Client: My target is a nuclear transport factor 2 family protein from Bacillales: MEHSFLEEHILHLEKRLMTYQAKELDELLASDFLEYGSSGNKYDKKAQLDAVSKINTNNHIRLTISDFNIKFLSDDIILATYQTYQHEENKKALRSSIWKLDDGNWQMVFHQGTPTVK

The starting design is a 70-residue minibinder: MLEILAKYVPEDSEEFREIADFADRVQNSTLTFGEKIHLIADLLEALGKSDNPRAVLEEFKRRYEEILEQ

Here is the predicted structure of the unmutated complex.
Amino acid sequence: MEHSFLEEHILHLEKRLMTYQAKELDELLASDFLEYGSSGNKYDKKAQLDAVSKINTNNHIRLTISDFNIKFLSDDIILATYQTYQHEENKKALRSSIWKLDDGNWQMVFHQGTPTVK
Amino acid sequence: MLEILAKYVPEDSEEFREIADFADRVQNSTLTFGEKIHLIADLLEALGKSDNPRAVLEEFKRRYEEILEQ
Repeated sequence: MEHSFLEEHILHLEKRLMTYQAKELDELLASDFLEYGSSGNKYDKKAQLDAVSKINTNNHIRLTISDFNIKFLSDDIILATYQTYQHEENKKALRSSIWKLDDGNWQMVFHQGTPTVK
Repeated sequence: MLEILAKYVPEDSEEFREIADFADRVQNSTLTFGEKIHLIADLLEALGKSDNPRAVLEEFKRRYEEILEQ
């Protein structure tokens, strides 16, 4: 099924966002992007770009990404779900993202992380 | 990150190493991208406005622990 090809593609896009590069954020985040952080704070695309410009850092993904899965909510909307695990502190978080196809390009419209408790 | 931090804290100070270690801990945590990047950006802004980098660090450590733990 096209699921495995598209799933690998969306996972690749998620990893590009995790590099903290302004170019990647500008390309891959939708203009109305919203993120709910684990603390209950909200962040939009402008806030993300402003913060990245102050830091100007490269990031290597040092988290393990597992259970990556996509579900079509419509022909042009995908729900992605996965886990991230940080080995040094033994911390895990559940992640969800909504991607929308816009003019042939998948863009993230929503992201939320939930730390696993206890 | 070390290059940017050096603009706010002397590189040979004890505070520099402690703050750099904290920023690395945030970057490698399971927080969302927005949480990580904004926490670090807010930290740098606070360091630029303060004469007391150790007090800033302790406040941000407390925030991080609240976000990550209960």

How does it sit on the target?

Consultant: Every structure and binding effect discussed here is computed, not measured. The binder's helix 3 lies across the site, with F33, I37 and H38 against a surface that includes target Y20, L25, Y43, A51 and I55. Binder E35 hydrogen bonds to the target's S38–S39 loop. Just before helix 3, binder residues 30–32 run over the target's strands, while D24 and R25 in helix 2 form salt bridges with target R62 and E89. Helices 1 and 4 add further contacts.

Client: For the first step, should G34H, in helix 3, be considered a gain-of-binding variant?

Consultant: No, it is predicted to lose binding. The glycine's backbone hydrogen bonds to target E35, and with histidine the binder can no longer be placed reliably. Such a close backbone approach probably leaves no room for a ring.

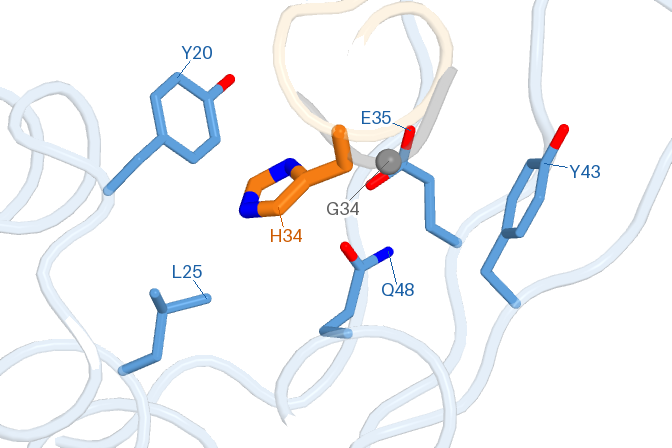
G34H near target Y20, L25, E35, Y43 and Q48, with the old side chain gray, the new one orange and target residues blue. In every panel, a dashed line is a polar contact in that particular model; some don't hold up in repeat predictions, and the text doesn't count them.

Client: Would you expect M1Y, at the binder's N-terminus, to destabilise the complex?

Consultant: Yes, the complex is likely destabilised. Methionine only grazes target I55 and T57, yet the tyrosine variant has no dependable binding position. Those faint contacts do not explain the loss.

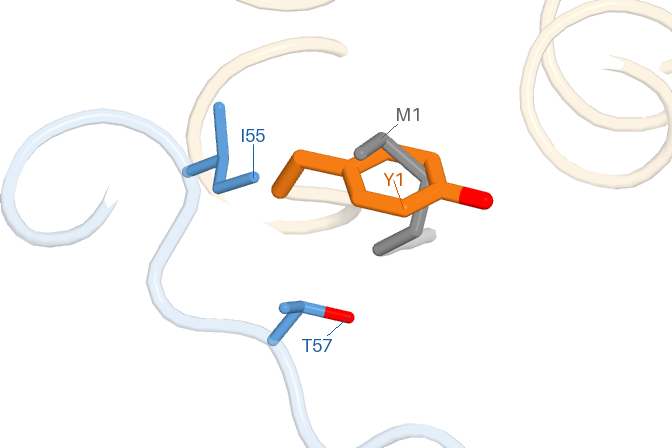
M1Y beside target I55 and T57.

Client: Suppose N28M were present in helix 2. Would this become a poorer binder?

Consultant: Yes, a poorer one, by prediction. Asparagine rests against target R62 and hydrogen bonds to it, while its backbone bonds to target Q86. With methionine, the placement becomes uncertain, perhaps because a nonpolar side chain cannot replace the amide's hydrogen bond.

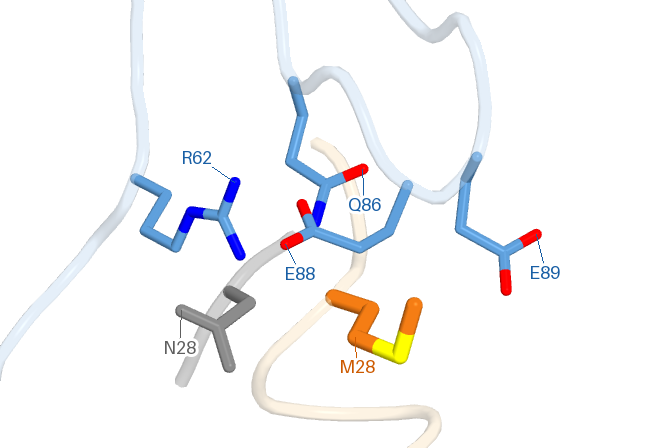
N28M with target R62, Q86, E88 and E89.

Client: Does L68R, in helix 4, reduce affinity for the target?

Consultant: No, predicted affinity seems steady. Arginine keeps leucine's contact with target K91 and adds a salt bridge to target E89, but also brings a positive charge near that lysine. Binder N28 loses its backbone bond to target Q86 as well. Gains and costs may cancel, and the starting design remains the running best.

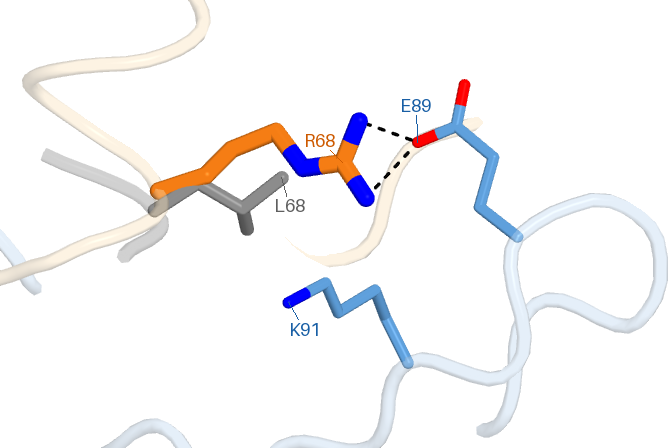
L68R with target E89 and K91.

Client: We are deciding which designs to keep. Should the binder's E35D variant, in helix 3, bind worse than the running best?

Consultant: No, it is expected to bind better. Both acids hydrogen bond to the backbone of target S38 and S39. Glutamate also bonds to the S38 side chain, whereas aspartate bonds to those of target S39 and Y43. Being one carbon shorter probably seats the carboxylate more neatly among these donors. E35D is carried forward.

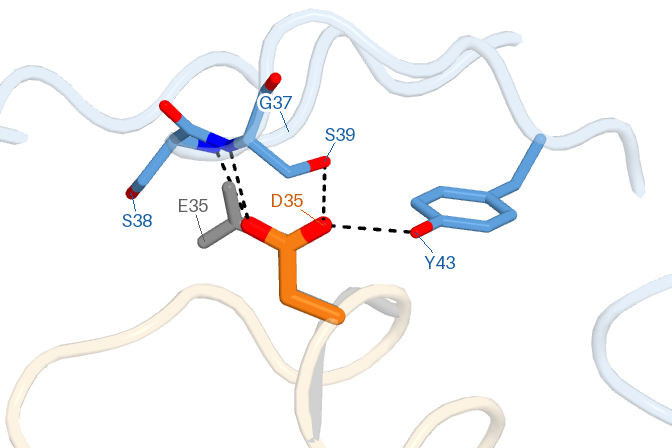
Binder E35D with target G37, S38, S39 and Y43.

Client: True or false: F33L, at the start of the binder's helix 3, would boost affinity.

Consultant: False; computed affinity goes down. In the running best, phenylalanine lies against target Y20 and Q48. Leucine keeps Y20 but meets target I61 in place of Q48, and binder T30 loses contact with target Q86. Although hydrophobic, the shorter, branched side chain may fill this space less well.

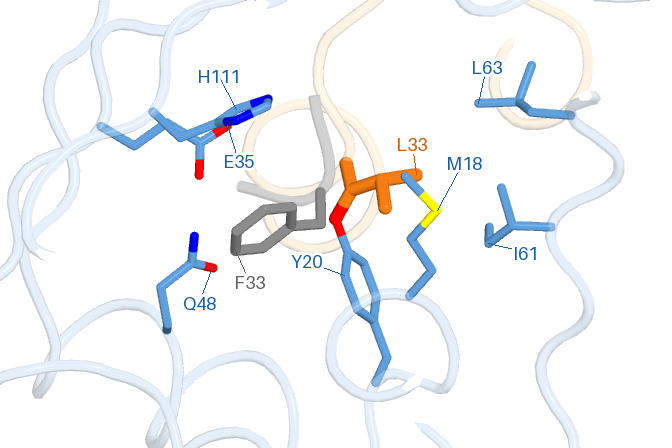
Binder F33L among target residues including Y20, Q48 and I61.

Client: Should A41L, further along helix 3, count as a gain-of-binding variant?

Consultant: No, it loses binding in the predictions. Alanine sits against target A51 and K54. Leucine touches target Y43, A47 and A51, with the binder in a different orientation, which suggests that the original arrangement cannot accommodate the extra bulk.

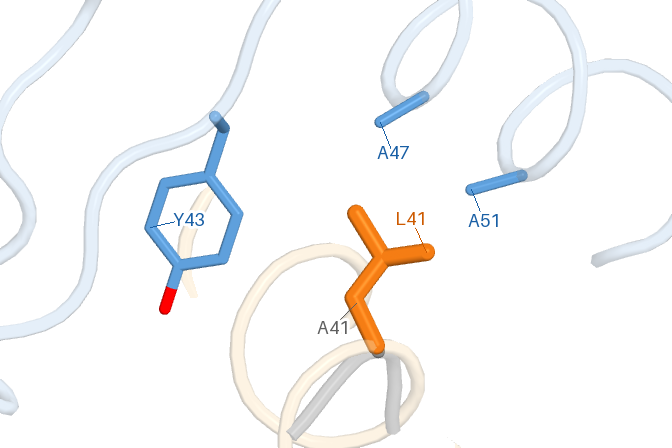
A41L with target Y43, A47 and A51, the old binder laid onto the new pose.

Client: Would you expect H38W, also in helix 3, to destabilise the complex?

Consultant: Yes, the modelled complex is less stable. Like histidine, tryptophan contacts target Y43, A47 and A51 and hydrogen bonds to the A47 backbone. The binder's C-terminus even gains contacts, so the interactions offer no clear reason for the decline.

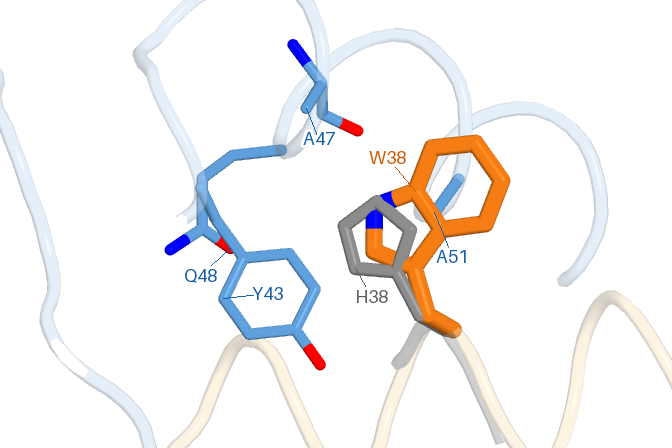
H38W with target Y43, A47, Q48 and A51.

Client: Suppose helix 4 carried Y64F. Would the binder be poorer?

Consultant: No, it is predicted to be about as good as before. Tyrosine only brushes target E89, and phenylalanine makes no consistent target contact. The hydroxyl appears to contribute little, and the substitution is not kept.

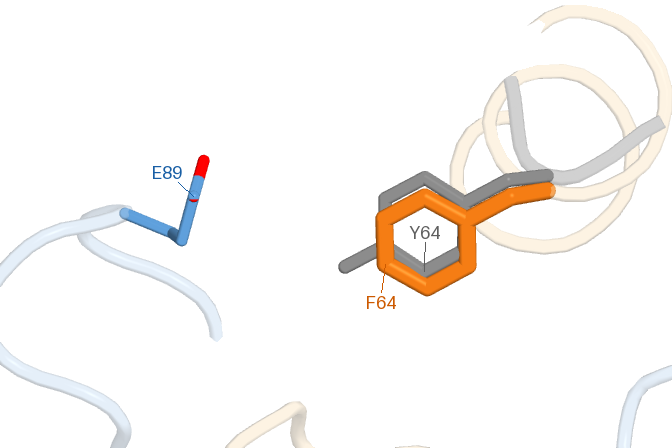
Y64F near target E89.

Client: Does R25K, in helix 2, reduce affinity?

Consultant: No, computed affinity seems unchanged. Lysine preserves arginine's contact and salt bridge with target E89, so either positive side chain appears to serve. The running best still carries only E35D.

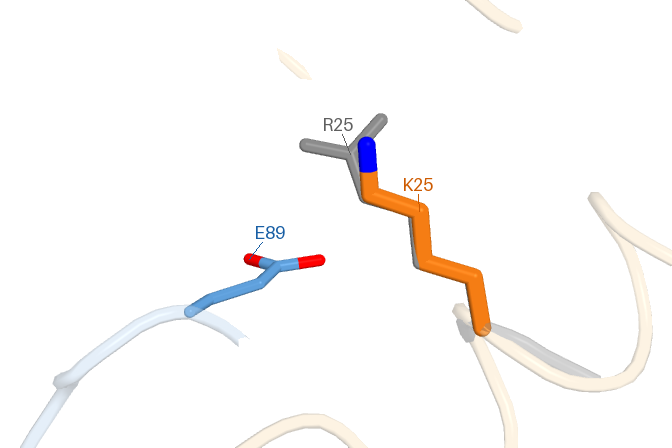
R25K beside target E89.

Client: In choosing what to keep, should we expect D35Y to bind worse than the running best?

Consultant: Yes, far worse, according to the prediction. Aspartate hydrogen bonds to target S38, S39 and Y43, while the tyrosine variant finds no convincing placement. A large, neutral ring probably neither fits against this loop nor replaces the carboxylate's bonds.

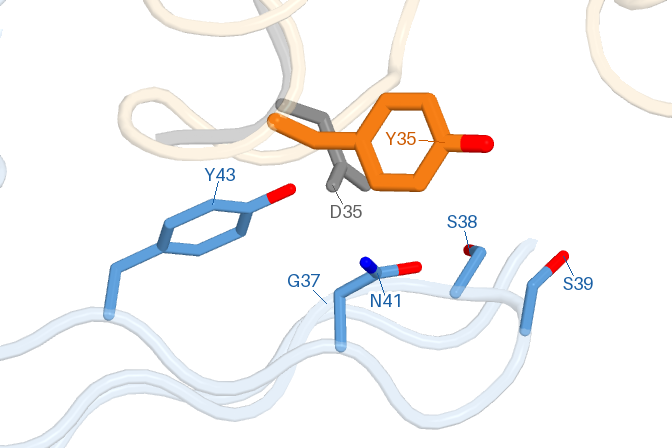
D35Y with target G37, S38, S39, N41 and Y43.

Client: True or false: F33M in the binder would boost affinity.

Consultant: True, predicted affinity goes up. Methionine retains the contact with target Y20 and trades target Q48 for L25. Binder I37 picks up Q48, and binder Q27 and K36 gain hydrogen bonds to target T57 and Y20, respectively. A flexible, unbranched chain may follow this hydrophobic recess better than phenylalanine or leucine does. The running best becomes E35D+F33M.

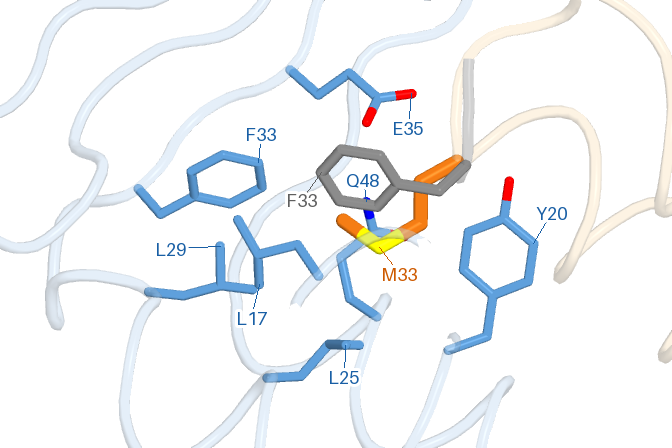
Binder F33M among target residues including Y20, L25, L29 and Q48.

Client: Should M33S be considered a gain-of-binding variant?

Consultant: No, a large loss of binding is predicted. Methionine reaches target Y20 and L25, but with serine the binder has no well-defined position. A small polar group presumably leaves that hydrophobic space unfilled.

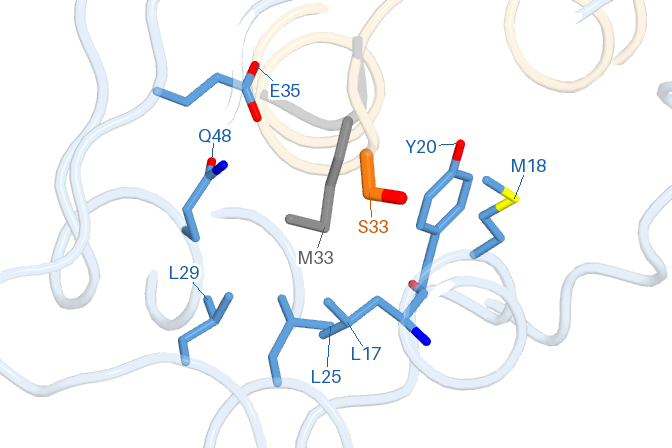
M33S laid onto the earlier design's pose, with target residues including Y20, L25 and L29.

Client: Would you expect D35N to destabilise the complex?

Consultant: Yes, it is likely to be severely destabilised. Aspartate's hydrogen bonds to target S38, S39 and Y43 give way to a glancing contact with S38, and the binder sits differently. Asparagine is nearly the same size, so this points to a need for the negative charge, or for two oxygens that accept hydrogen bonds.

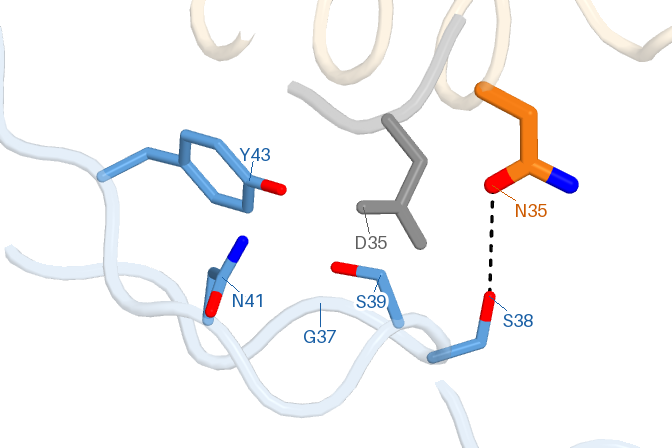
D35N with target G37, S38, S39, N41 and Y43.

Client: Suppose D35H were present. Would that make a poorer binder?

Consultant: Yes, a far poorer one in the predictions. The binder again shifts, and histidine hydrogen bonds to target S38 without aspartate's links to S39 and Y43. All the non-acidic replacements tried here fare badly, which supports a specific role for the carboxylate.

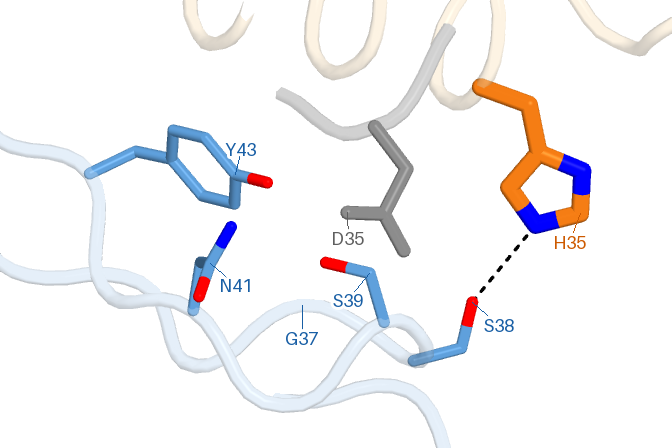
D35H with target G37, S38, S39, N41 and Y43.

Client: Does T30G, in the loop before helix 3, reduce affinity?

Consultant: Yes, modelled affinity seems to decrease. Glycine keeps the backbone hydrogen bond to target R95 but gives up threonine's contacts with target Y85, Q86, K91 and K92. Other contacts rearrange too, although the lost side-chain packing is the simplest explanation.

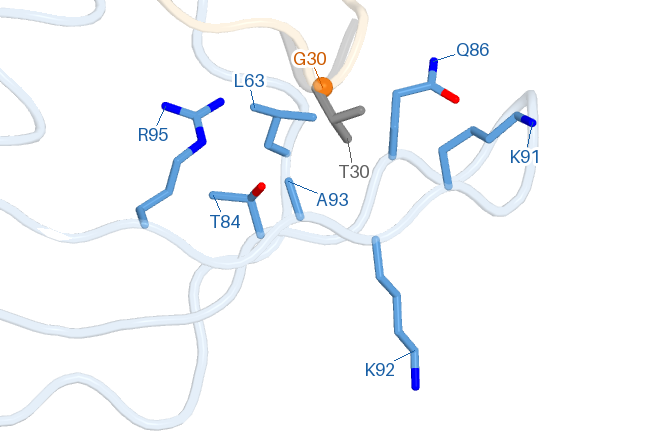
T30G with target residues including Q86, K91, K92 and R95.

Client: For our shortlist, should the K36G variant, in helix 3, bind worse than the running best?

Consultant: No, it is expected to bind about the same. Lysine leans on target Y20 and hydrogen bonds to it, whereas glycine hardly reaches it. Contacts elsewhere come and go, and gains such as a backbone bond between binder M1 and target N56 may compensate. The running best keeps its lysine.

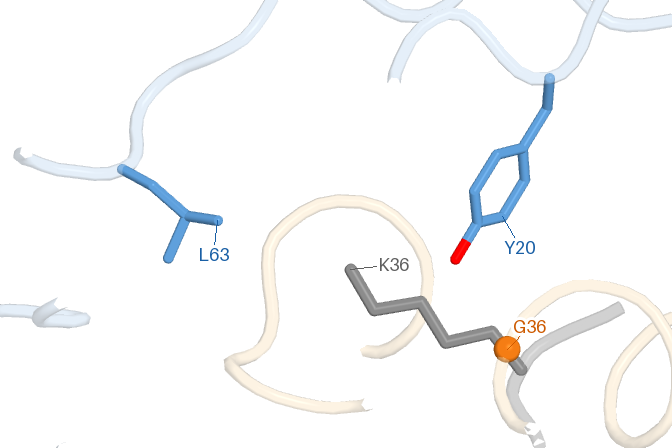
K36G near target Y20 and L63.

Client: True or false: R25K, now added to E35D+F33M, would boost affinity.

Consultant: False; predicted affinity stays level. As in the earlier step, lysine maintains the salt bridge with target E89. Binder I67 loses contact with target S38 at no apparent cost, and arginine stays.

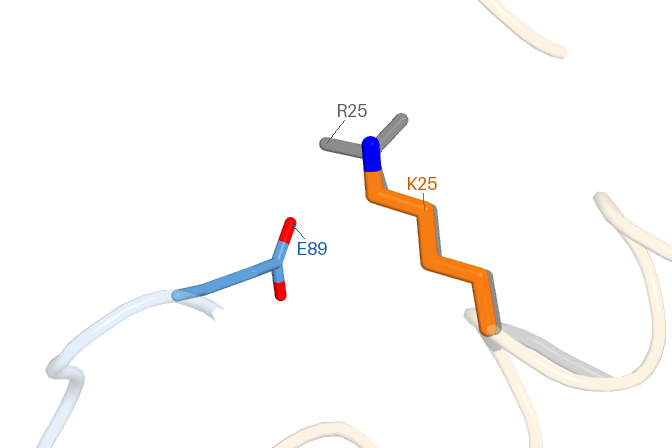
R25K beside target E89.

Client: Should S29G, in the loop after helix 2, be considered a gain-of-binding variant?

Consultant: Yes, it is predicted to gain binding. Serine and glycine both merely skim target L63 and Q86, so the benefit is probably indirect. Neighbouring binder N28 exchanges its hydrogen bond to the target R62 side chain for bonds to the R62 backbone and target N59. Binder M1 also gains a backbone bond with target N56. Glycine allows backbone angles that are difficult for other residues, which may let the loop settle more comfortably. S29G is carried forward.

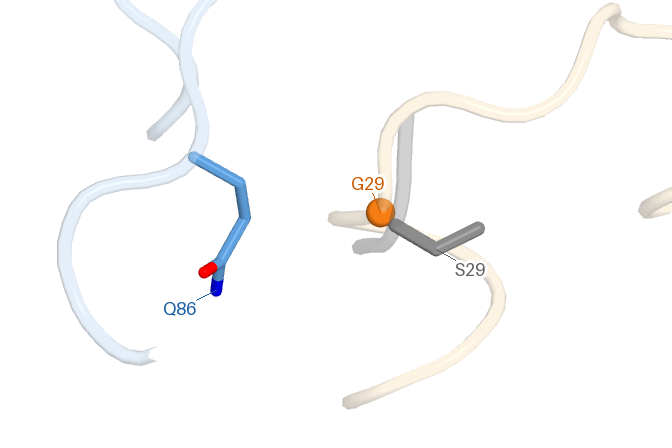
S29G near target Q86.

Client: Which design ranks highest overall?

Consultant: S29G+F33M+E35D, which is predicted to bind far better than the start and has a confidently modelled interface. Its sequence is: MLEILAKYVPEDSEEFREIADFADRVQNGTLTMGDKIHLIADLLEALGKSDNPRAVLEEFKRRYEEILEQ

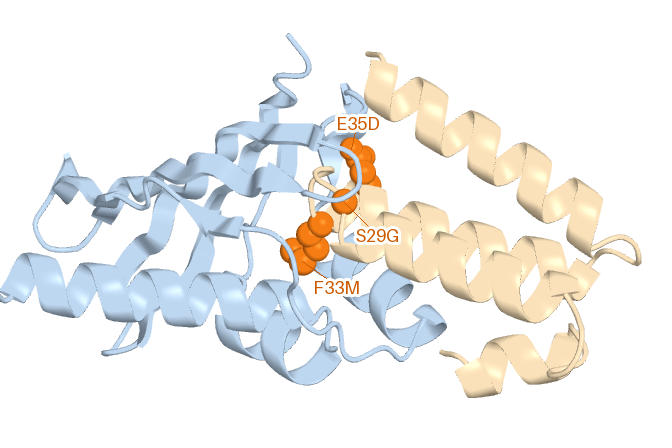
The final complex, with the target pale blue, the binder pale orange and side chains that differ from the start as orange spheres.

Client: What does this target want from a binder?

Consultant: The predictions favor an interface centred on helix 3 and the loop before it. At binder position 35, they favor a short acid facing target S38, S39 and Y43. Aspartate outranks glutamate, and asparagine, histidine and tyrosine are all very costly. At position 33, they favor a long, flexible hydrophobic side chain, which in the final design meets target Y20, L25 and L29. Methionine leads phenylalanine, leucine trails both, and serine brings a large loss.

Around those anchors, the preferred binder keeps small residues at G34 and A41, histidine over tryptophan at 38, and methionine over tyrosine at 1. Leading into helix 3, it has a hydrogen-bonding asparagine at 28, glycine at 29 and a threonine at 30 that rests on the target's strands. Binder positions 25, 36, 64 and 68 tolerate the substitutions tried, without predicted benefit.

The predictions argue against adding bulk where helix 3 approaches the target closely, stripping the side chains at binder positions 30 and 33, or removing the carboxylate at 35.